Engineer: The target is an HTH crp-type domain-containing protein from Phenylobacterium.
Target sequence: MAGRLIANLEGHGPLAQEERAAVEALVGPMKTLPSDTELVTDGEAAPDCHVLMEGQAFRHKTLPDGRRQIVFFHVPGDILDLQLAGMPVDYSVSTLAMCRVAPIARGRLADLIALRPRLGQAFWRLSLLEAAIQREWMFGMGRRTAYARVAHLLCEVYARMQRADLVQNNRCRFPITQNHLADAAGLSGVHTNRVLQALRANGLIELRSRELIVRDWAGLVAAGEFDAAYLQGAAERVAMARPGGGLAARG
Starting minibinder: DDDDDDDDDEDYEFLSDEEKRNFRKRRKLYIQLFNVNYFFYKISRAVLLILSDNKDDDEIVSRAFDVLDKLKRLNREVSRYFFEKIEEID

Predicted structure:
């Protein structure tokens, strides 16, 4: 039931049976949501946070002029709004496709963390991952070209889907549209389309039927200036230990 | 192995007064730690939006990156302090 969340919590080593059982007991009953459903609403406080079990979602904010900025893409295993107190949030989260989600009562999570220090560290590492991803997007907005920003987003989603064991034969489900990528990268739809066409023409990707196929991972990594060190997976750390190693530089 | 069969949910009921106090203190520190991290996240997002809207102004871009770096450093120091306090309980 909570297997993808448990896999994320086990990123630095297996949990004991009783720790896994405690996480299973923490997670409430699953529910199915259609695509384009807003499950976290800007300005609301809620006693529960949400675990994404299946599907994909995105975190967004509406600007004063009505434009949308996307600030995070969520994959299975993510907690969409990980906070221990029910404070009003300043963002929304919406589904990209049909999703299965489960609630976690914030007070029960706080109790669990206080009783079980290894779980406290594991949940904290999830919040550090989220912060690291946001910092990486900020760097891209200030320093990367449009081409590199889009390629980097593709790399990040692909790498995170791979960690979730949702990549097969160099492909994964990709309900993220050109408009979503545009809103995430701070680009027009037309500019984003041109970038995607260039990535295809360079033989790096195929993107169709809500599926991403990575034709040349090393090429896509180079195009996006992608260094997976900020994602902090054990298996991904081994993959990231290449010449020019970003791990030490990111320190 | 024998310790793994004990149910931690029941263990709270049998904690001493000091152990219950330590539980409450640790719980409060974790809540504060997660809240502080979220606050830094919100400030960093606000700086990102300023940077995104002012890409052509070199002074604003430079100051935005300086602020982001200081926020990162401060968040690390605050987080380290909280973890040290959590680990000192008991």
């Amino acid at each position: 039931m909570a297997g993808r969340l448990i896999a994320n919590l086990e990123g630095h080593g297996p949990l004991a049976q009783e720790e896994r059982a405690a996480v299973e007991a923490l997670v409430g009953p699953m529910k199915t949501l259609p695509s384009d459903t807003e499950l976290v609403t800007d300005g609301e406080a809620a006693p529960d946070c949400h675990v994404l079990m299946e599907g994909q979602a995105f975190r967004h904010k509406t600007l004063p002029d009505g434009r949308r900025q996307i600030v995070f893409f969520h994959v299975p295993g993510d907690i969409l709004d990980l906070q221990l107190a029910g404070m009003p949030v300043d963002y929304s989260v919406s589904t990209l496709a049909m999703c299965r989600v489960a609630p976690i009562a914030r007070g029960r999570l706080a109790d669990l963390i206080a009783l079980r220090p290894r779980l406290g560290q594991a949940f904290w590492r999830l919040s550090l991952l989220e912060a690291a991803i946001q910092r990486e997007w900020m760097f891209g907005m200030g320093r990367r070209t449009a081409y590199a920003r889009v390629a980097h987003l593709l790399c990040e989603v692909y790498a995170r889907m791979q960690r979730a064991d949702l990549v097969q034969n160099n492909r994964c489900r990709f309900p993220i549209t050109q408009n979503h990528l545009a809103d995430a990268a701070g680009l027009s739809g037309v500019h984003t389309n041109r970038v995607l066409q260039a990535l295809r023409a360079n033989g790096l990707i195929e993107l169709r039927s809500r599926e991403l196929i990575v034709r040349d991972w090393a090429g896509l990594v180079a195009a996006g200036e992608f260094d997976a060190a900020y994602l902090q997976g054990a298996a991904e750390r081994v993959a990231m230990a290449r010449p020019g190693g970003g791990l030490a530089a990111r320190g | 192995d024998d310790d793994d069969d004990d149910d931690d949910d029941e263990d709270y009921e049998f904690l001493s007064d000091e152990e219950k106090r330590n539980f409450r203190k640790r719980r409060k520190l974790y809540i504060q730690l997660f809240n502080v991290n979220y606050f830094f996240y919100k400030i960093s997002r606000a700086v990102l939006l300023i940077l995104s809207d002012n890409k052509d102004d070199d002074e604003i871009v430079s100051r935005a990156f300086d602020v982001l770096d200081k926020l990162k450093r401060l968040n690390r120091e605050v987080s380290r302090y909280f973890f040290e306090k959590i680990e000192e309980i008991d």

Analyst: All structures and binding effects here are computed rather than measured, and could be mistaken.

Engineer: The first candidate puts phenylalanine in place of the binder's Arg26, isoleucine in place of Tyr30 and histidine in place of Phe65. In the first helix, Arg26 hydrogen-bonds to the target's Ala114 backbone and Tyr30 rests against Ile113 and Gly120. In the second, Phe65 covers the target's Phe139, Gly142 and Arg143. What's the predicted effect on binding?

Analyst: Negative. No reliable bound arrangement emerges, so the loss can't be assigned to any one edit.

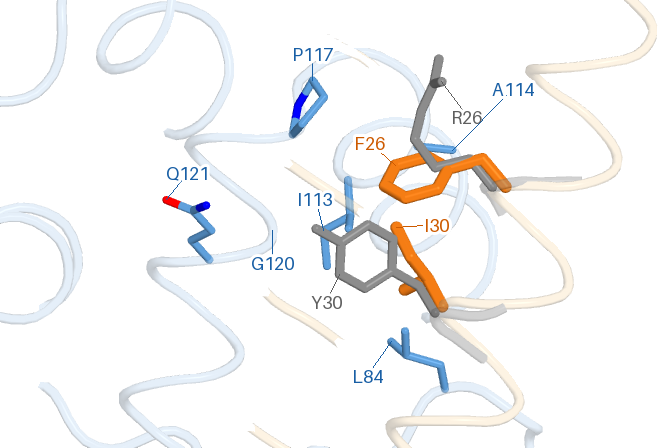
Isoleucine in place of Tyr30 and phenylalanine in place of Arg26 near the target's Ile113 and Ala114, with old side chains gray, new ones orange and target residues blue. Dashes in these pictures mark polar contacts in a single prediction; the description keeps to bonds found in a majority of the models.

Engineer: Next come tryptophan in place of Arg27, asparagine in place of Tyr30 and tyrosine in place of Asn35, which touches the target's Met87. Arg27 salt-bridges to the target's Asp111 and hydrogen-bonds to its Gly107 backbone. What effect is expected?

Analyst: Diminished binding is expected, with an uncertain placement. Losing the charge pair or the ring at 30 might contribute.

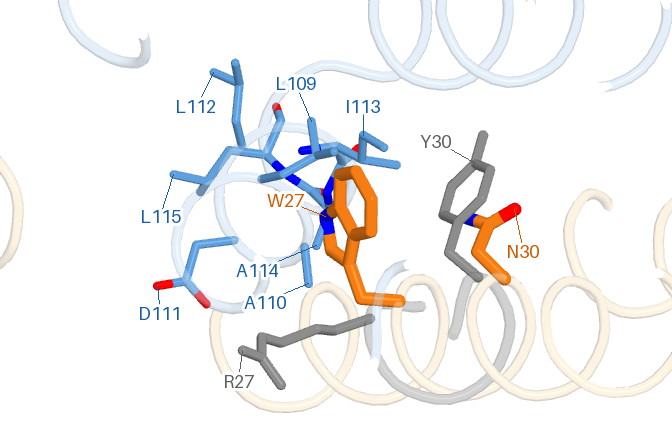
Tryptophan in place of Arg27 and asparagine in place of Tyr30, laid onto the parent's pose near the target's Asp111 and Ile113.

Engineer: Is tryptophan in place of Tyr30, on its own, bad news at that Ile113 and Gly120 patch?

Analyst: No, good news: predicted binding rises, and this becomes the parent sequence. Trp30 keeps those contacts, reaches the target's Gln121 and Trp124, and hydrogen-bonds to the Ile113 backbone. The broader ring probably fills the space left by glycine's lack of a side chain.

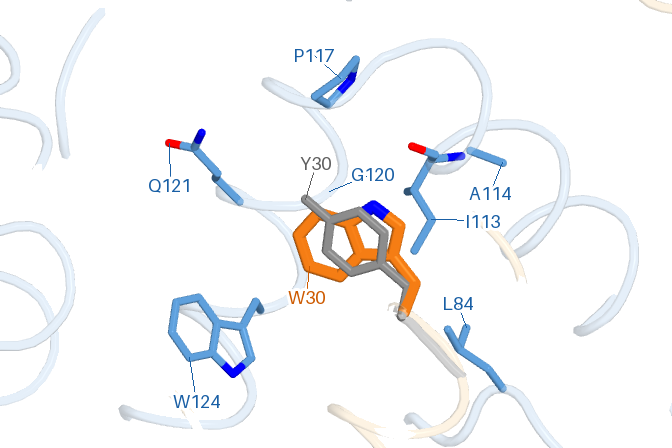
Tryptophan in place of Tyr30, beside the target's Ile113, Gly120, Gln121 and Trp124.

Engineer: Take asparagine in place of Leu49, which lies against the target's Leu63 and Gln69, with glutamine in place of Phe65, on its Met138 to Arg143 patch. Stronger than the parent sequence, or weaker?

Analyst: Weaker, as modelled. Both new residues only graze the target. Polar amides probably substitute poorly for hydrophobic packing, though their effects can't be separated.

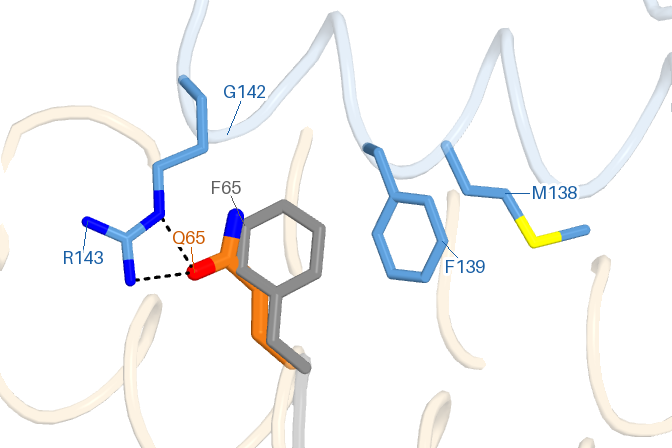
Glutamine in place of Phe65, near the target's Phe139, Gly142 and Arg143.

Engineer: Now aspartate in place of Leu15, a loop residue brushing the target's Leu115, and alanine in place of both Arg26 and Arg27, which grip its helix around Ala114. Does that hurt binding?

Analyst: Yes, predicted binding suffers badly, and no dependable pose remains. Alanine can't supply the arginines' hydrogen bonds or salt bridge, a plausible but unisolated cause.

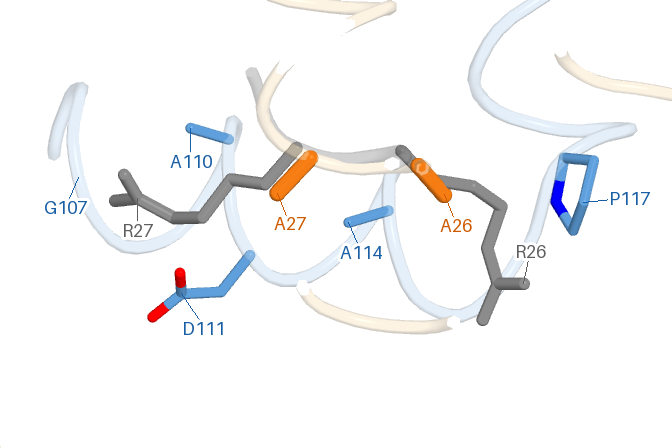
Alanine in place of Arg26 and Arg27, near the target's Gly107, Asp111 and Ala114.

Engineer: The binder's Lys72, in the second helix, sits against the target's similarly charged Arg135. What's the expected affinity change with asparagine in place of Lys72?

Analyst: None to speak of is predicted, so the parent sequence stays. Asn72 removes the repulsion and hydrogen-bonds to Arg135, but those contacts don't explain the flat result.

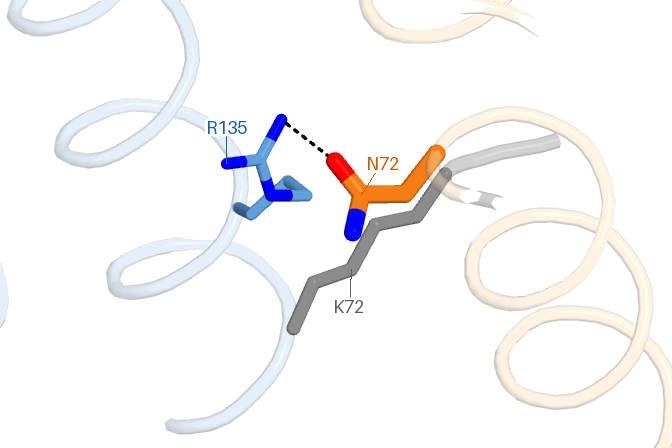
Asparagine in place of Lys72, beside the target's Arg135.

Engineer: Consider tyrosine in place of Phe23, tyrosine in place of Arg26 and methionine in place of Phe83. Phe23 touches the target's Asp111, Ala114 and Leu115, Arg26 holds Ala114, and Phe83 meets Gln121 and Trp124. The predicted effect?

Analyst: Strongly negative, with no trustworthy pose. Every candidate replacing Arg26 has fared worse, but always with other edits alongside.

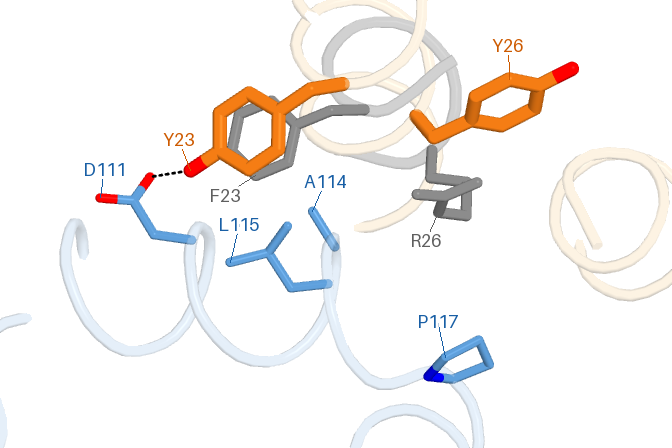
Tyrosine in place of Phe23 and Arg26, near the target's Ala114 and Leu115.

Engineer: Ser52, late in the binder's first helix, hydrogen-bonds to the target's Gln69. What is expected of arginine in place of Ser52?

Analyst: Greatly enhanced binding is expected, making this the parent sequence. Arg52 keeps that bond, adds one to the target's Arg68 backbone, and nestles against Gln69, Met141 and Gly186. The added packing may matter more than the charge, which lies close to the target's positive Arg67.

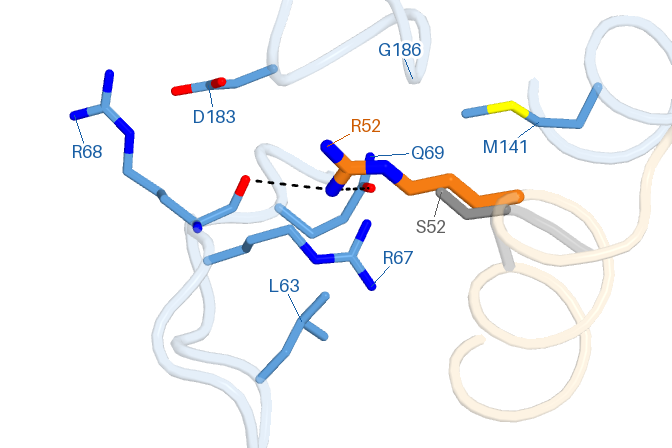
Arginine in place of Ser52, among the target's Arg67, Arg68, Gln69 and Met141.

Engineer: Then alanine in place of that Arg52, with phenylalanine in place of Tyr41, which hydrogen-bonds to the target's Arg59 and contacts Tyr91 and Gln134. Bad news?

Analyst: No, neutral news in the prediction, and neither edit is kept. Phe41 shifts to the target's Ser127 and Ala131, while Ala52 still touches Gln69 and Met141. That shared packing may be what serine lacked, although the edit at 41 could mask a loss.

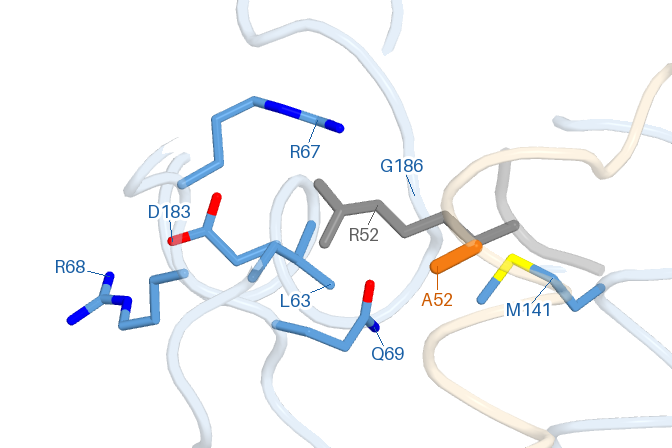
Alanine in place of Arg52, near the target's Gln69 and Met141.

Engineer: With histidine in place of Leu49, facing the target's Leu63 and Gln69, is the binder stronger or weaker?

Analyst: Much weaker, by prediction. His49 hardly reaches Leu63, and the binder's Tyr38 and Tyr41 lose contacts too. As the earlier asparagine hinted, this spot seems to prefer an aliphatic side chain to a polar one.

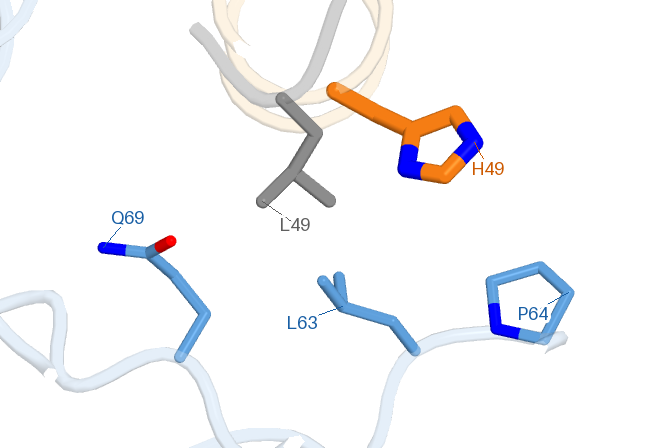
Histidine in place of Leu49, near the target's Leu63 and Gln69.

Engineer: Does it hurt to put leucine in place of Phe65, on the target's Phe139 patch, and glutamate in place of Lys72, beside its Arg135?

Analyst: No, it's predicted to help, and both edits enter the parent sequence. Leu65 retains hydrophobic contact with Phe139 and Arg143, and Glu72 salt-bridges to Arg135. Attraction may achieve what neutral asparagine didn't, but leucine could equally be responsible.

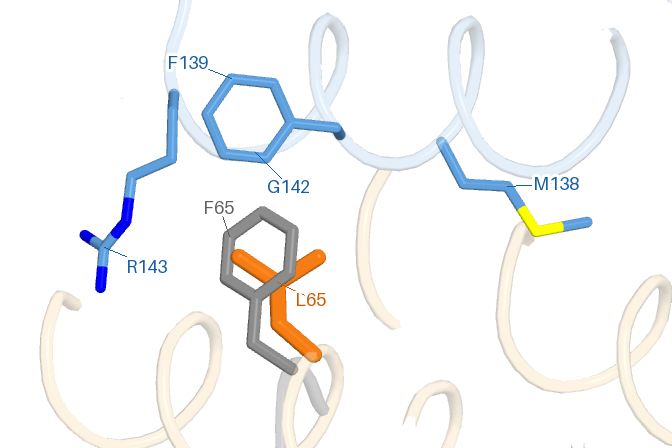
Leucine in place of Phe65, beside the target's Phe139 and Arg143.

Engineer: What affinity change is expected from threonine in place of Arg27 and tryptophan in place of Asp69? The old residues salt-bridge to the target's Asp111 and Arg135, respectively.

Analyst: A large predicted decrease. Both bridges vanish, and the replacements make only glancing contact. Lost charge pairing is the likely reason, with neither edit singled out.

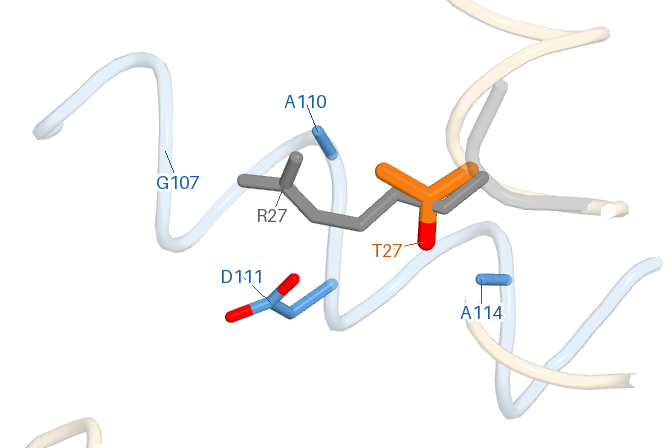
Threonine in place of Arg27, near the target's Ala110, Asp111 and Ala114.

Engineer: In the binder's opening loop, take phenylalanine in place of Asp9, which has no lasting contact, and glutamine in place of Leu15, which skims the target's Leu115. Add aspartate in place of Ser79, a second-helix residue just reaching the target's Trp124. The predicted effect?

Analyst: Positive, and all three are carried forward. Asp79 hydrogen-bonds to Trp124 and lies against it. Phe9 grazes the target's Asp111, Gln15 makes no stable contact, and the binder's Tyr12 settles onto Leu115. Either region could account for the gain, which comes despite Glu72 losing its salt bridge.

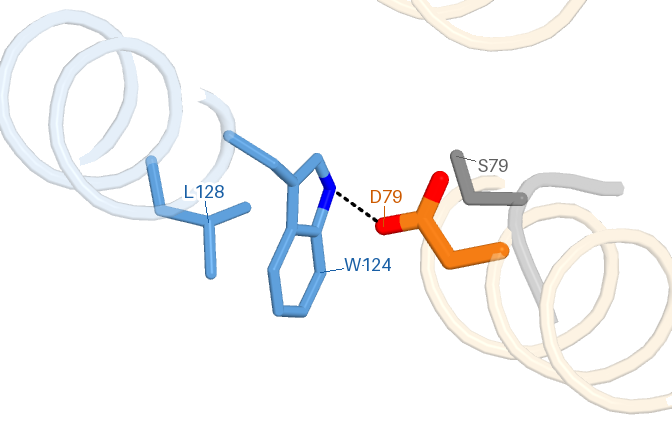
Aspartate in place of Ser79, near the target's Trp124 and Leu128.

Engineer: What is expected from valine in place of Phe23, which covers the target's Asp111, Ala114 and Leu115?

Analyst: Essentially no effect on predicted binding, so Phe23 stays. Val23 keeps Ala114 and Leu115, and the binder's Phe9 now meets both, perhaps compensating for the smaller side chain.

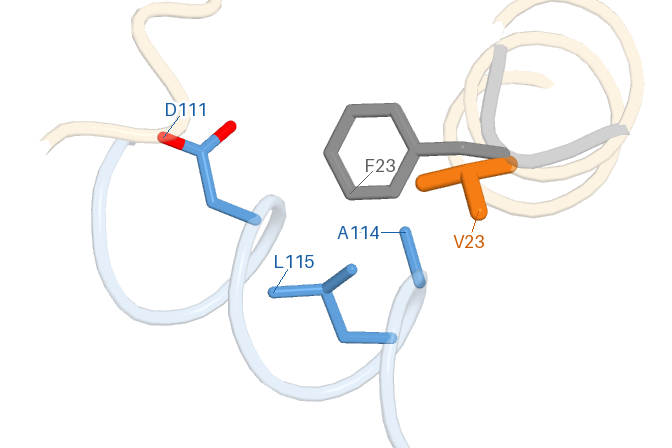
Valine in place of Phe23, beside the target's Asp111, Ala114 and Leu115.

Engineer: Which design is best overall?

Analyst: The one carrying Phe9, Gln15, Trp30, Arg52, Leu65, Glu72 and Asp79. It is predicted to bind far better than the start, with a confidently modelled interface.
Final sequence: DDDDDDDDFEDYEFQSDEEKRNFRKRRKLWIQLFNVNYFFYKISRAVLLILRDNKDDDEIVSRALDVLDKLERLNREVDRYFFEKIEEID

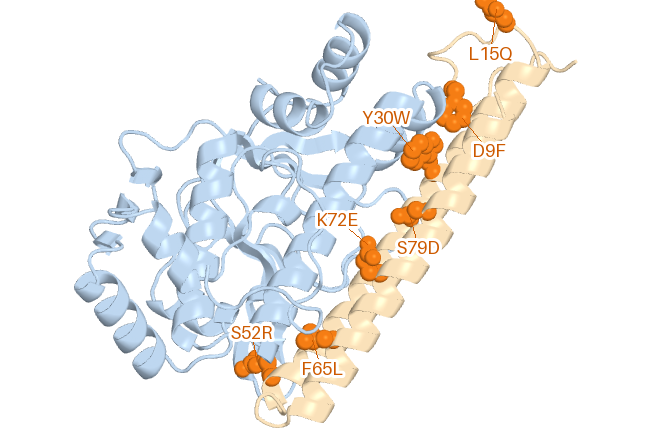
The final complex, with the target pale blue, the binder pale orange and side chains that differ from the start as orange spheres.

Engineer: What does this target want from a binder?

Analyst: The predictions favor tryptophan at binder position 30, over the target's Ile113 and Gly120, and leucine at 49, against Leu63. At 52 they favor a side chain that packs against Gln69 and Met141; arginine does, and alanine may suffice. The binder's Phe34 and Tyr38 also make broad contacts, though neither is varied.

Evidence from combined edits is softer. It supports arginines at 26 and 27, a hydrophobic residue at 65, and acidic residues at 69 and 72 facing the target's Arg135 and at 79 beside its Trp124. Position 23 tolerates a smaller hydrophobic residue. The predictions argue against polar replacements at 49 and, less certainly, against polar residues at 65, shrinking position 30 or giving up the arginines that hold the target's Gly107 to Ala114 stretch.